Interviewer: What is the target?

Designer: A eukaryotic gamma carbonic anhydrase, possibly just one domain of the protein.

Interviewer: The binder is a nanobody, and both chains are numbered sequentially, without an antibody numbering scheme.

The target sequence is: MLRLWRATGAPSRSALGTSRFARPRRAPERGVTFEHHGCTPDVAAAAFCASTASVVGDVALARDASVWYNCVLRGDGAAIRIGARSNIQDGTVVHVDSDRLGAKGSRPTIVGEDVTVGHMALLHACTLGDRSFVGMSATVMSHATMEEDSMLAAGSLLTGGKTVGAGELWGGRPAKFMRRLKPGEIDFIVESAAAYVDFARSHAPGDA

The starting nanobody is: EVQLVESGGGLVQAGGSLRLSCVASGIDVRYRALAWYRQPPGNERDWVATIRVRTIEYADSVKGRFTVSRDNAKNTLYLQMNSLEPEDTATYYCWDNIRDIWGQGTLVTVSS

The predicted pose of the binder on its target:
Amino acid sequence: MLRLWRATGAPSRSALGTSRFARPRRAPERGVTFEHHGCTPDVAAAAFCASTASVVGDVALARDASVWYNCVLRGDGAAIRIGARSNIQDGTVVHVDSDRLGAKGSRPTIVGEDVTVGHMALLHACTLGDRSFVGMSATVMSHATMEEDSMLAAGSLLTGGKTVGAGELWGGRPAKFMRRLKPGEIDFIVESAAAYVDFARSHAPGDA
Amino acid sequence: EVQLVESGGGLVQAGGSLRLSCVASGIDVRYRALAWYRQPPGNERDWVATIRVRTIEYADSVKGRFTVSRDNAKNTLYLQMNSLEPEDTATYYCWDNIRDIWGQGTLVTVSS
């Protein structure tokens, strides 16, 4: 069996490193943004947006939000909003719904404040309340909602139109109510967001 | 840069009270787990109390006598120490869990 080796790591250094214009103190790194239908992503307030992320169209990142490596945030039919101090971890895909089958079309993905979205999650036209926690590899389908102070276990599938209630832990495929969160778990959700703000700053160029 | 600066230590009679302060900069005390530790003379640091977003925990040796609180507007953590005993004599430190950063400490001496 062939082993496929691919070139990985930081982008190759360009010849621009010898520019006459000395490099000033570096601004925080921002991801690769793409205008779509007149909408340009607004990522200036973010603590970090990885250079390998793809951020397209109607996307806004609030203060100290972070978007990690190999994420795709594609706001090409409705808005994507990521609240303050929220983190979208590596490999996560965030998309919206402009499906015209029986609906008016656009449906945004809205992520509140202090939200953690674990690695390789999928968020599709859903609403995540403040201090919600999406476990790694979980899927949140169209019209699903997570209320504040809630958790979706790793690998879970929250099916369309379902709501994880405030203070609840849901899990499974399909996700179902498991139990109420303990006070320490709610503490953890906020602490996770705070830790990721610190991590984001350490990955941003300049003051890391 | 993250900094924690303790103050309020001093000499106090057994049975007395003191309030220690820990002023934070570079972090927002509202969103973090912060703790008090103490180091008695010639000994290791001992955990005293931890304040999280919604929960507070105390070492058994200080329950009922010490109270941790914070003032978000001043970005400050407090340790109210009542019914002090000579064995409470120590340098008291504030600690940030996420950055693993300590303050310089403030000395509390409880005389009998």
């Amino acid at each position: 069996m062939l082993r496929l080796w691919r070139a990985t790591g930081a982008p190759s250094r360009s010849a621009l490193g010898t520019s006459r214009f000395a490099r000033p103190r570096r601004a925080p790194e921002r991801g690769v943004t793409f205008e779509h239908h007149g909408c340009t992503p607004d990522v200036a307030a973010a603590a970090f947006c990885a250079s390998t992320a793809s951020v397209v169209g109607d996307v806004a990142l609030a203060r100290d939000a972070s978007v990690w490596y190999n994420c795709v945030l594609r706001g090409d039919g409705a808005a994507i909003r990521i609240g303050a101090r929220s983190n979208i971890q590596d490999g996560t895909v965030v998309h919206v719904d402009s499906d015209r089958l029986g609906a008016k079309g656009s449906r945004p993905t809205i992520v509140g404040e202090d939200v953690t979205v674990g690695h390789m999650a999928l968020l599709h036209a859903c609403t995540l309340g403040d201090r919600s926690f999406v476990g790694m590899s979980a899927t949140v389908m169209s019209h699903a909602t997570m209320e504040e102070d809630s958790m979706l276990a790793a690998g879970s599938l929250l099916t369309g139109g379902k709501t994880v209630g405030a203070g609840e832990l849901w899990g499974g495929r399909p996700a179902k109510f498991m139990r109420r969160l303990k006070p320490g778990e709610i503490d953890f959700i906020v602490e996770s967001a705070a830790a990721y703000v610190d991590f984001a700053r350490s990955h941003a160029p300049g003051d890391a | 840069e993250v900094q924690l600066v303790e103050s309020g230590g001093g000499l106090v009679q057994a049975g007395g009270s003191l309030r220690l302060s820990c002023v934070a900069s570079g972090i927002d005390v509202r969103y973090r787990a912060l703790a008090w530790y103490r180091q008695p003379p010639g000994n290791e640091r001992d955990w005293v109390a931890t304040i999280r977003v919604r929960t507070i925990e105390y070492a058994d040796s200080v329950k009922g006598r010490f109270t941790v609180s914070r003032d978000n507007a001043k970005n400050t953590l407090y340790l109210q120490m009542n019914s002090l005993e000579p064995e409470d004599t120590a340098t008291y430190y504030c600690w940030d869990n996420i950055r693993d950063i300590w303050g310089q400490g403030t000395l509390v001496t409880v005389s009998s």

Where is the site?

Designer: Mainly on a helical stretch of the target from Pro183 to Arg201, where acidic Asp187, Glu191 and Asp198 lie among nonpolar Ile186, Val190, Ala194 and Ala195. Nearby loops contribute Trp5, Arg85 and Asp114. All structures and outcomes here are computed, so every verdict reflects a predicted interface score rather than a measured affinity.

Interviewer: The starting nanobody is our parent sequence. What does the first round, Ala33Trp + Ile98Val, do?

Designer: Predicted affinity is far lower, and no reliable binding pose emerges. In the parent, Ala33 in CDR1 just grazes the target's Glu191, while Ile98 in CDR3 rests against Ala194, Ala195 and Asp198. Tryptophan may crowd the first spot, or valine may underfill the second.

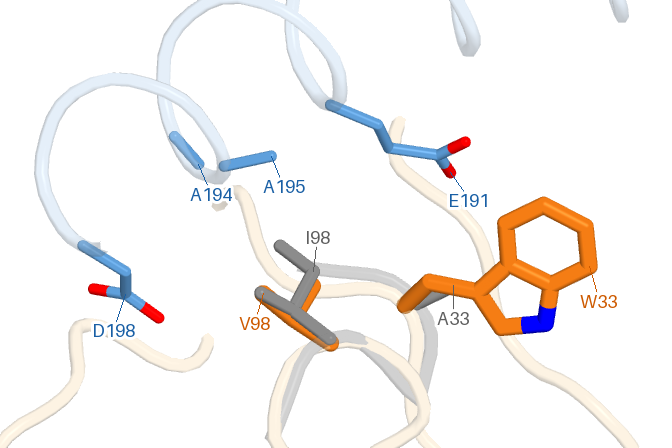
Ile98Val + Ala33Trp near Glu191, Ala194, Ala195 and Asp198, with old side chains gray, new ones orange and target residues blue. Dashes in these pictures mark polar contacts in a single prediction; some don't hold up in repeat predictions, and the text doesn't count them.

Interviewer: And Arg32Tyr + Thr55Asn?

Designer: The pair is expected to reduce affinity sharply, and the complex cannot be placed with confidence. The parent's Arg32 in CDR1 forms a salt bridge with the target's Asp198, which tyrosine cannot do. Its Thr55 in CDR2 touches Pro183 and hydrogen-bonds to Asp187. Disturbing either could be responsible.

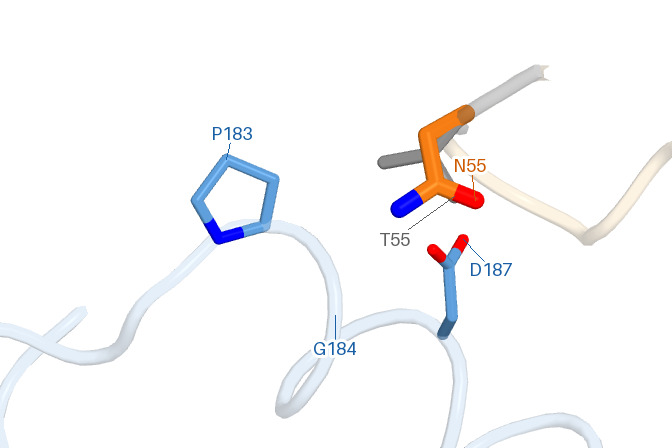
Thr55Asn beside the target's Pro183, Gly184 and Asp187.

Interviewer: How does Arg54Leu + Ile98Pro fare?

Designer: It is a much poorer predicted binder, with no dependable pose. Arg54 in CDR2 has mixed surroundings on the target: it pairs with Asp149, leans on Ile186 and hydrogen-bonds to Asp187 through the backbone, but sits near the like-charged Arg131. Leucine removes both attraction and repulsion, while proline at 98 shortens a contacting side chain and constrains CDR3. Their effects cannot be separated here.

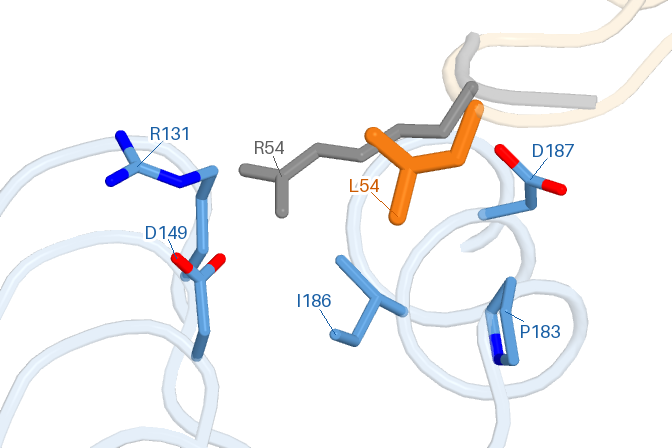
Arg54Leu among the target's Arg131, Asp149, Ile186 and Asp187.

Interviewer: What about Ala33Tyr + Arg99Lys?

Designer: That is inferior by the score. Tyr33 makes fuller contact with the target's Glu191 than alanine does, and Lys99 in CDR3 lies against Asp198 as arginine does. Elsewhere, the binder's Thr55 loses touch with Pro183. Added contact in one place may disturb the fit in another.

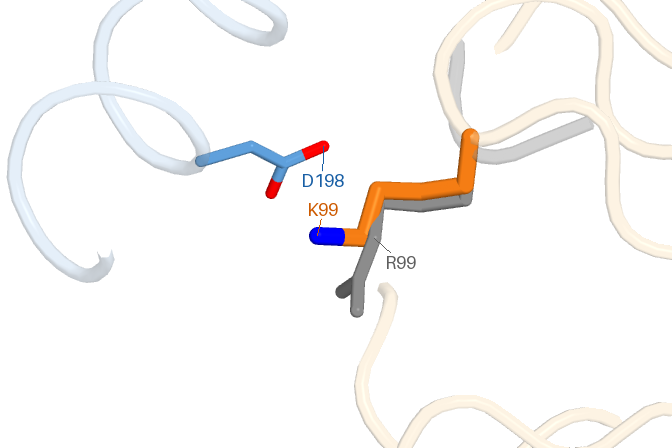
Arg99Lys next to the target's Asp198.

Interviewer: Next is Gly26Asn, in CDR1.

Designer: Predicted affinity is essentially unchanged, so the parent stays. Glycine and asparagine both only brush the target's Arg201, suggesting that this position is peripheral.

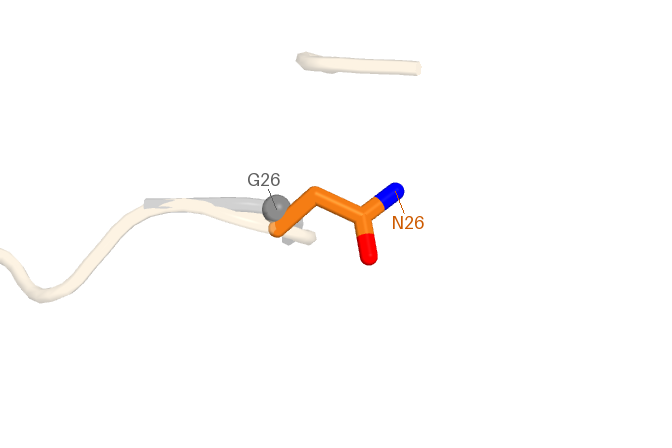
Gly26Asn, with no target residue close enough to be drawn.

Interviewer: And Tyr31Asn, in the same loop?

Designer: This replacement is predicted to diminish binding greatly. Tyr31 spans the target's Arg85 and Val190, whereas the shorter asparagine keeps only Val190. In CDR2, Val53 loses its backbone hydrogen bond to Asp187 and Thr55 its contact with Pro183, while the binder's Asp96 comes near the like-charged Asp198. A long side chain at 31 seems to help seat the whole nanobody.

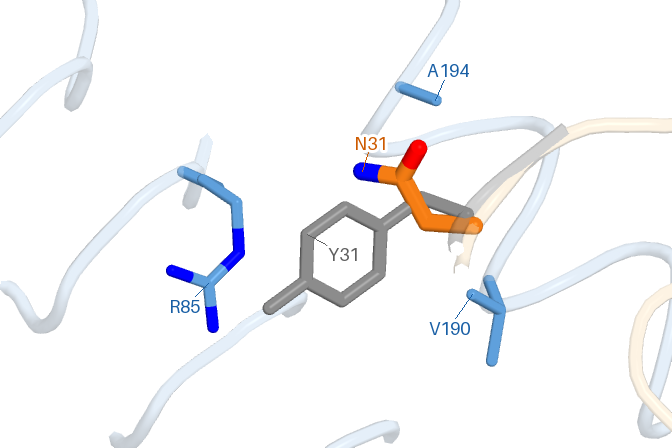
Tyr31Asn near the target's Arg85, Val190 and Ala194.

Interviewer: What happens with Arg99Ala?

Designer: It is expected to enhance affinity, and the variant becomes the parent sequence. Arg99 lies against the target's Asp198 without forming a salt bridge, and alanine scarcely reaches it. Meanwhile the binder's Ala33 settles against Glu191, and Arg52 in CDR2, already paired with Glu191, gains a salt bridge to Asp187. Trimming the side chain may let these residues fit better, even though the binder's Asp96 approaches Asp198.

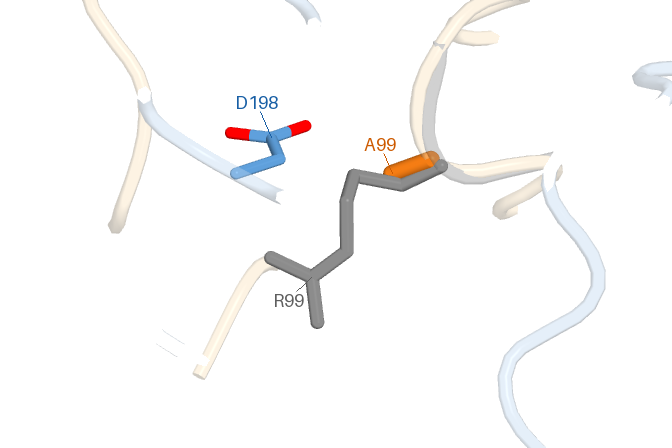
Arg99Ala beside the target's Asp198.

Interviewer: On that parent, what does Ala33Arg + Val53Pro give?

Designer: A better predicted binder, so both replacements are carried forward. The nanobody sits somewhat differently. Arg33 keeps the contact with the target's Glu191, and its charge may suit this acidic area, though no salt bridge appears. Val53 touches Val190 and has a backbone hydrogen bond to Asp187; proline gives up that bond but fits against Asp187, Val190 and Glu191. Either replacement could supply the gain.

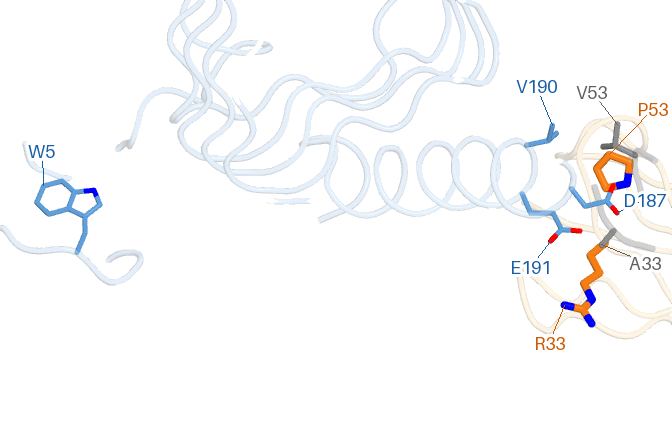
Val53Pro + Ala33Arg with the target's Trp5, Asp187, Val190 and Glu191.

Interviewer: Now Gly26Leu + Arg32Asp?

Designer: Predicted affinity is much lower, and the pose becomes uncertain. Gly26 hardly meets the target's Arg201, so I suspect position 32, where aspartate turns a salt bridge with Asp198 into a likely repulsion. The pairing leaves that unproven.

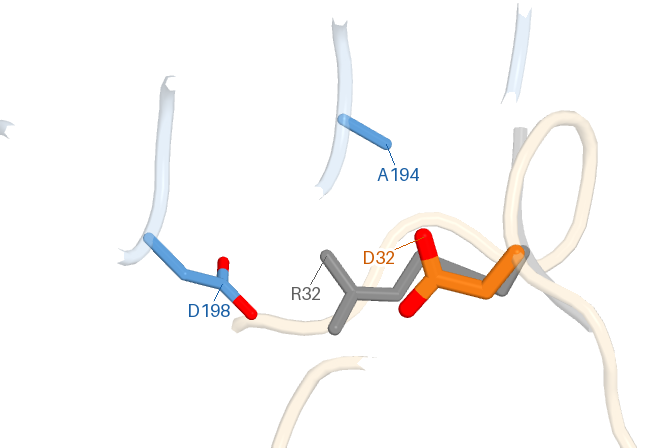
Arg32Asp near the target's Ala194 and Asp198.

Interviewer: What does Tyr31Phe do?

Designer: It is about level by the score, and the parent is kept. Phenylalanine covers the target's Arg85 and Val190 just as tyrosine does, so the hydroxyl appears dispensable.

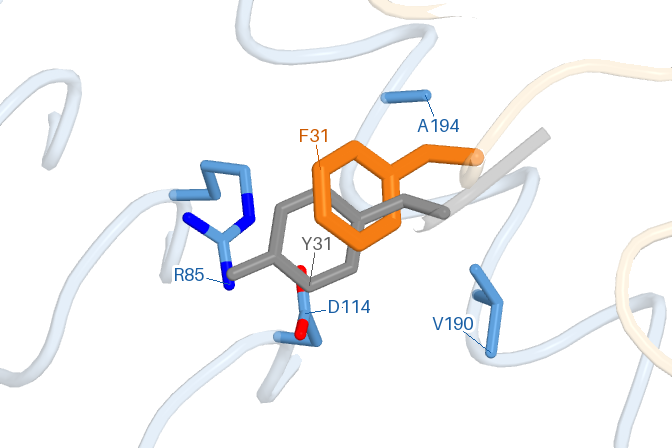
Tyr31Phe among the target's Arg85, Asp114, Val190 and Ala194.

Interviewer: How about Arg52Leu + Arg54Tyr?

Designer: Together they are predicted to diminish binding substantially. Leu52 still touches the target's Asp187 but cannot form a salt bridge with Glu191. Tyr54 retains the Ile186 contact and the backbone bond to Asp187 and now lies against Arg131, but loses the Asp149 pairing. The nanobody moves, and its Ile98 loses a contact with Glu191. Removing two positive charges from this acidic surface is a plausible cause.

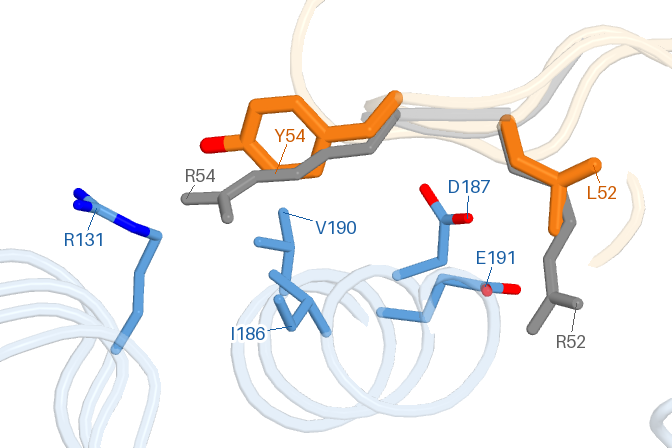
Arg54Tyr + Arg52Leu near the target's Arg131, Ile186, Asp187 and Glu191.

Interviewer: And Arg52Tyr + Ala99Pro?

Designer: That variant is far inferior by the score, with no trustworthy pose. Tyrosine cannot reproduce the charge pairing of Arg52 with the target's Glu191. Ala99 only skims Asp198, but proline there could distort CDR3, so both remain suspects.

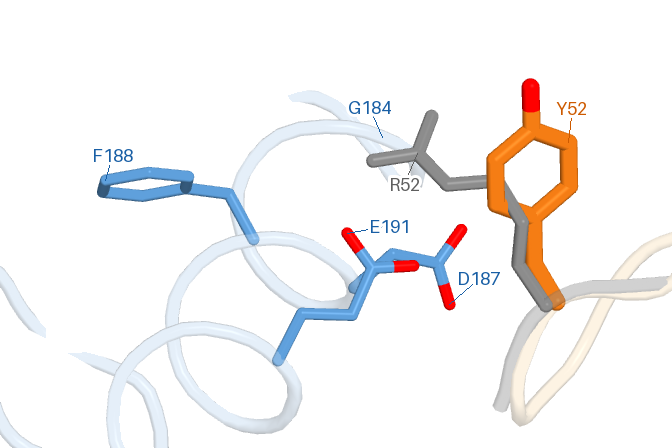
Arg52Tyr beside the target's Gly184, Asp187, Phe188 and Glu191.

Interviewer: What comes of Tyr31Arg + Arg54Ile?

Designer: This pair is predicted to boost binding, and it gives us a new parent sequence. Arg31 preserves tyrosine's contacts with the target's Arg85 and Val190 and adds a salt bridge to Asp114, despite sharing Arg85's charge. Ile54 gives up the Asp149 salt bridge but escapes the repulsion from Arg131, fits against nonpolar Pro183 and Ile186, and keeps the backbone bond to Asp187. The binder's Thr55 also gains a backbone bond to Asp187, and Ile98 gains contact with Ala194. Both replacements look suitable, though neither is isolated.

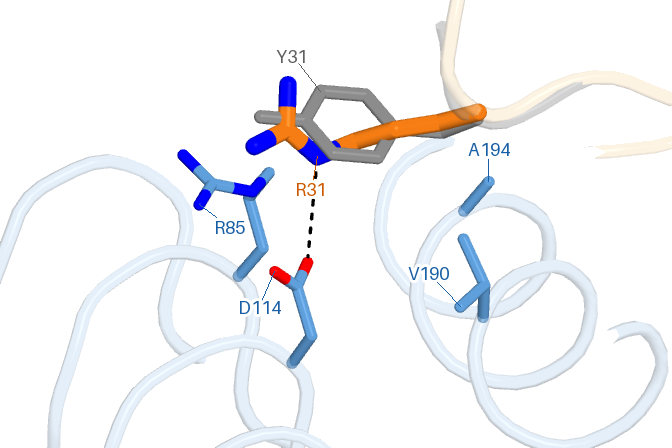
Tyr31Arg among the target's Arg85, Asp114, Val190 and Ala194.

Interviewer: From there, what about Gly26Arg + Arg30Glu?

Designer: No real change in affinity is expected, so neither is adopted. Position 26 still only grazes the target's Arg201, and position 30 in CDR1 makes no lasting contact with either side chain. The nanobody repositions and its Asp96 nears Asp198, apparently at little net cost.

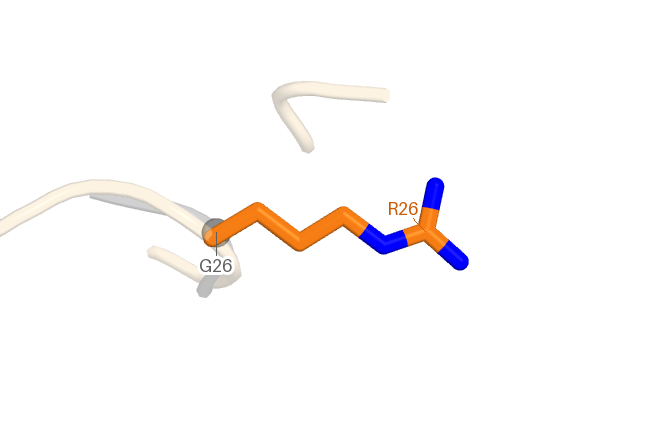
Gly26Arg, with no target residue near enough to show.

Interviewer: And Thr55Asp + Ile98Gln?

Designer: It is a far poorer predicted binder, lacking a credible pose. Thr55 touches the target's Pro183 and hydrogen-bonds to Asp187, so aspartate there would bring two negative charges together. Glutamine at 98 would put a polar group against Ala194 and Ala195. Either mismatch might suffice.

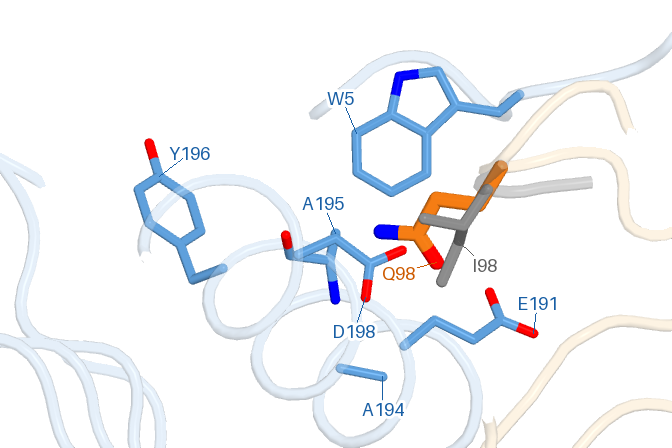
Ile98Gln near the target's Glu191, Ala194, Ala195 and Asp198.

Interviewer: What does Ile98Pro do alone?

Designer: It is expected to reduce affinity greatly. Isoleucine's contacts with the target's Ala194, Ala195 and Asp198 vanish, proline forms no stable ones, and the nanobody sits differently. This suggests that position 98 is an anchor, and that proline could by itself account for the earlier result with Arg54Leu.

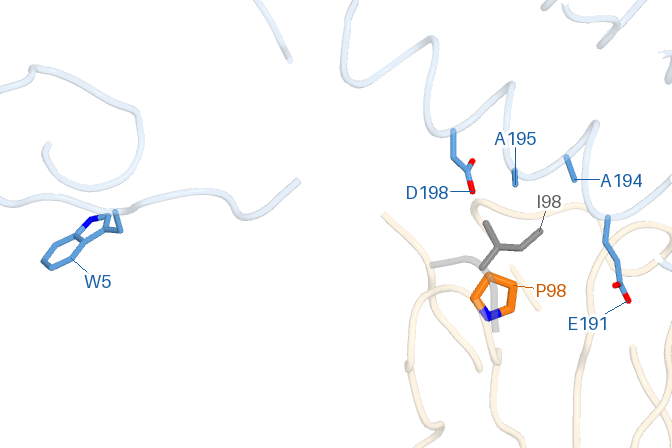
Ile98Pro with the target's Trp5, Glu191, Ala194, Ala195 and Asp198.

Interviewer: How does Arg52His + Ile54Phe compare?

Designer: Predicted affinity is far lower, and no convincing pose is found. Histidine is shorter and mostly neutral, so it is unlikely to sustain the salt bridges from Arg52 to the target's Asp187 and Glu191. Phenylalanine may also fit poorly where Ile54 meets Pro183 and Ile186.

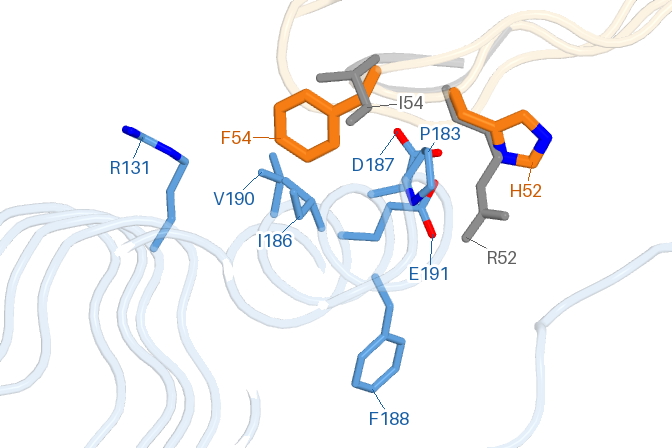
Ile54Phe + Arg52His near the target's Pro183, Ile186, Asp187 and Glu191.

Interviewer: Which design is best overall?

Designer: The one carrying Tyr31Arg + Ala33Arg + Val53Pro + Arg54Ile + Arg99Ala. It is far superior to the start by the score, and its interface is predicted with confidence.

Its sequence is: EVQLVESGGGLVQAGGSLRLSCVASGIDVRRRRLAWYRQPPGNERDWVATIRPITIEYADSVKGRFTVSRDNAKNTLYLQMNSLEPEDTATYYCWDNIADIWGQGTLVTVSS

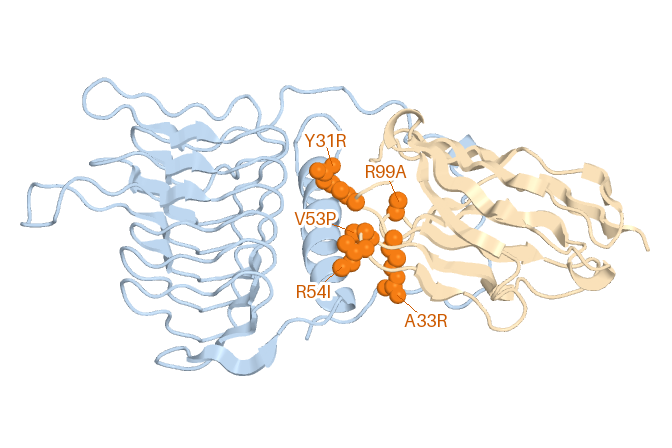
The final complex, with the target pale blue, the binder pale orange and side chains that differ from the start as orange spheres.

Interviewer: So what does this target want from a binder?

Designer: The predictions favor arginines that meet its acidic residues: binder Arg32 with Asp198, Arg52 with Asp187 and Glu191, and Arg31 with Asp114. Position 31 seems to need enough length to cover Arg85 and Val190, which aromatic rings also provide.

They also favor close nonpolar fits, with binder Ile98 on Ala194 and Ala195, Ile54 on Pro183 and Ile186, and Pro53 on Val190, alongside Thr55 hydrogen-bonding to Asp187. Arg33 against Glu191, Asn97 against Trp5 and a small alanine at 99 complete the picture, while positions 26 and 30 appear to matter little.

The clearest things to avoid are asparagine at 31 and proline at 98. On the weaker evidence of paired replacements, the predictions also disfavor aromatic rings at 33 or 54, giving up Arg32, Arg52 or Thr55, and placing acidic side chains opposite the target's aspartates.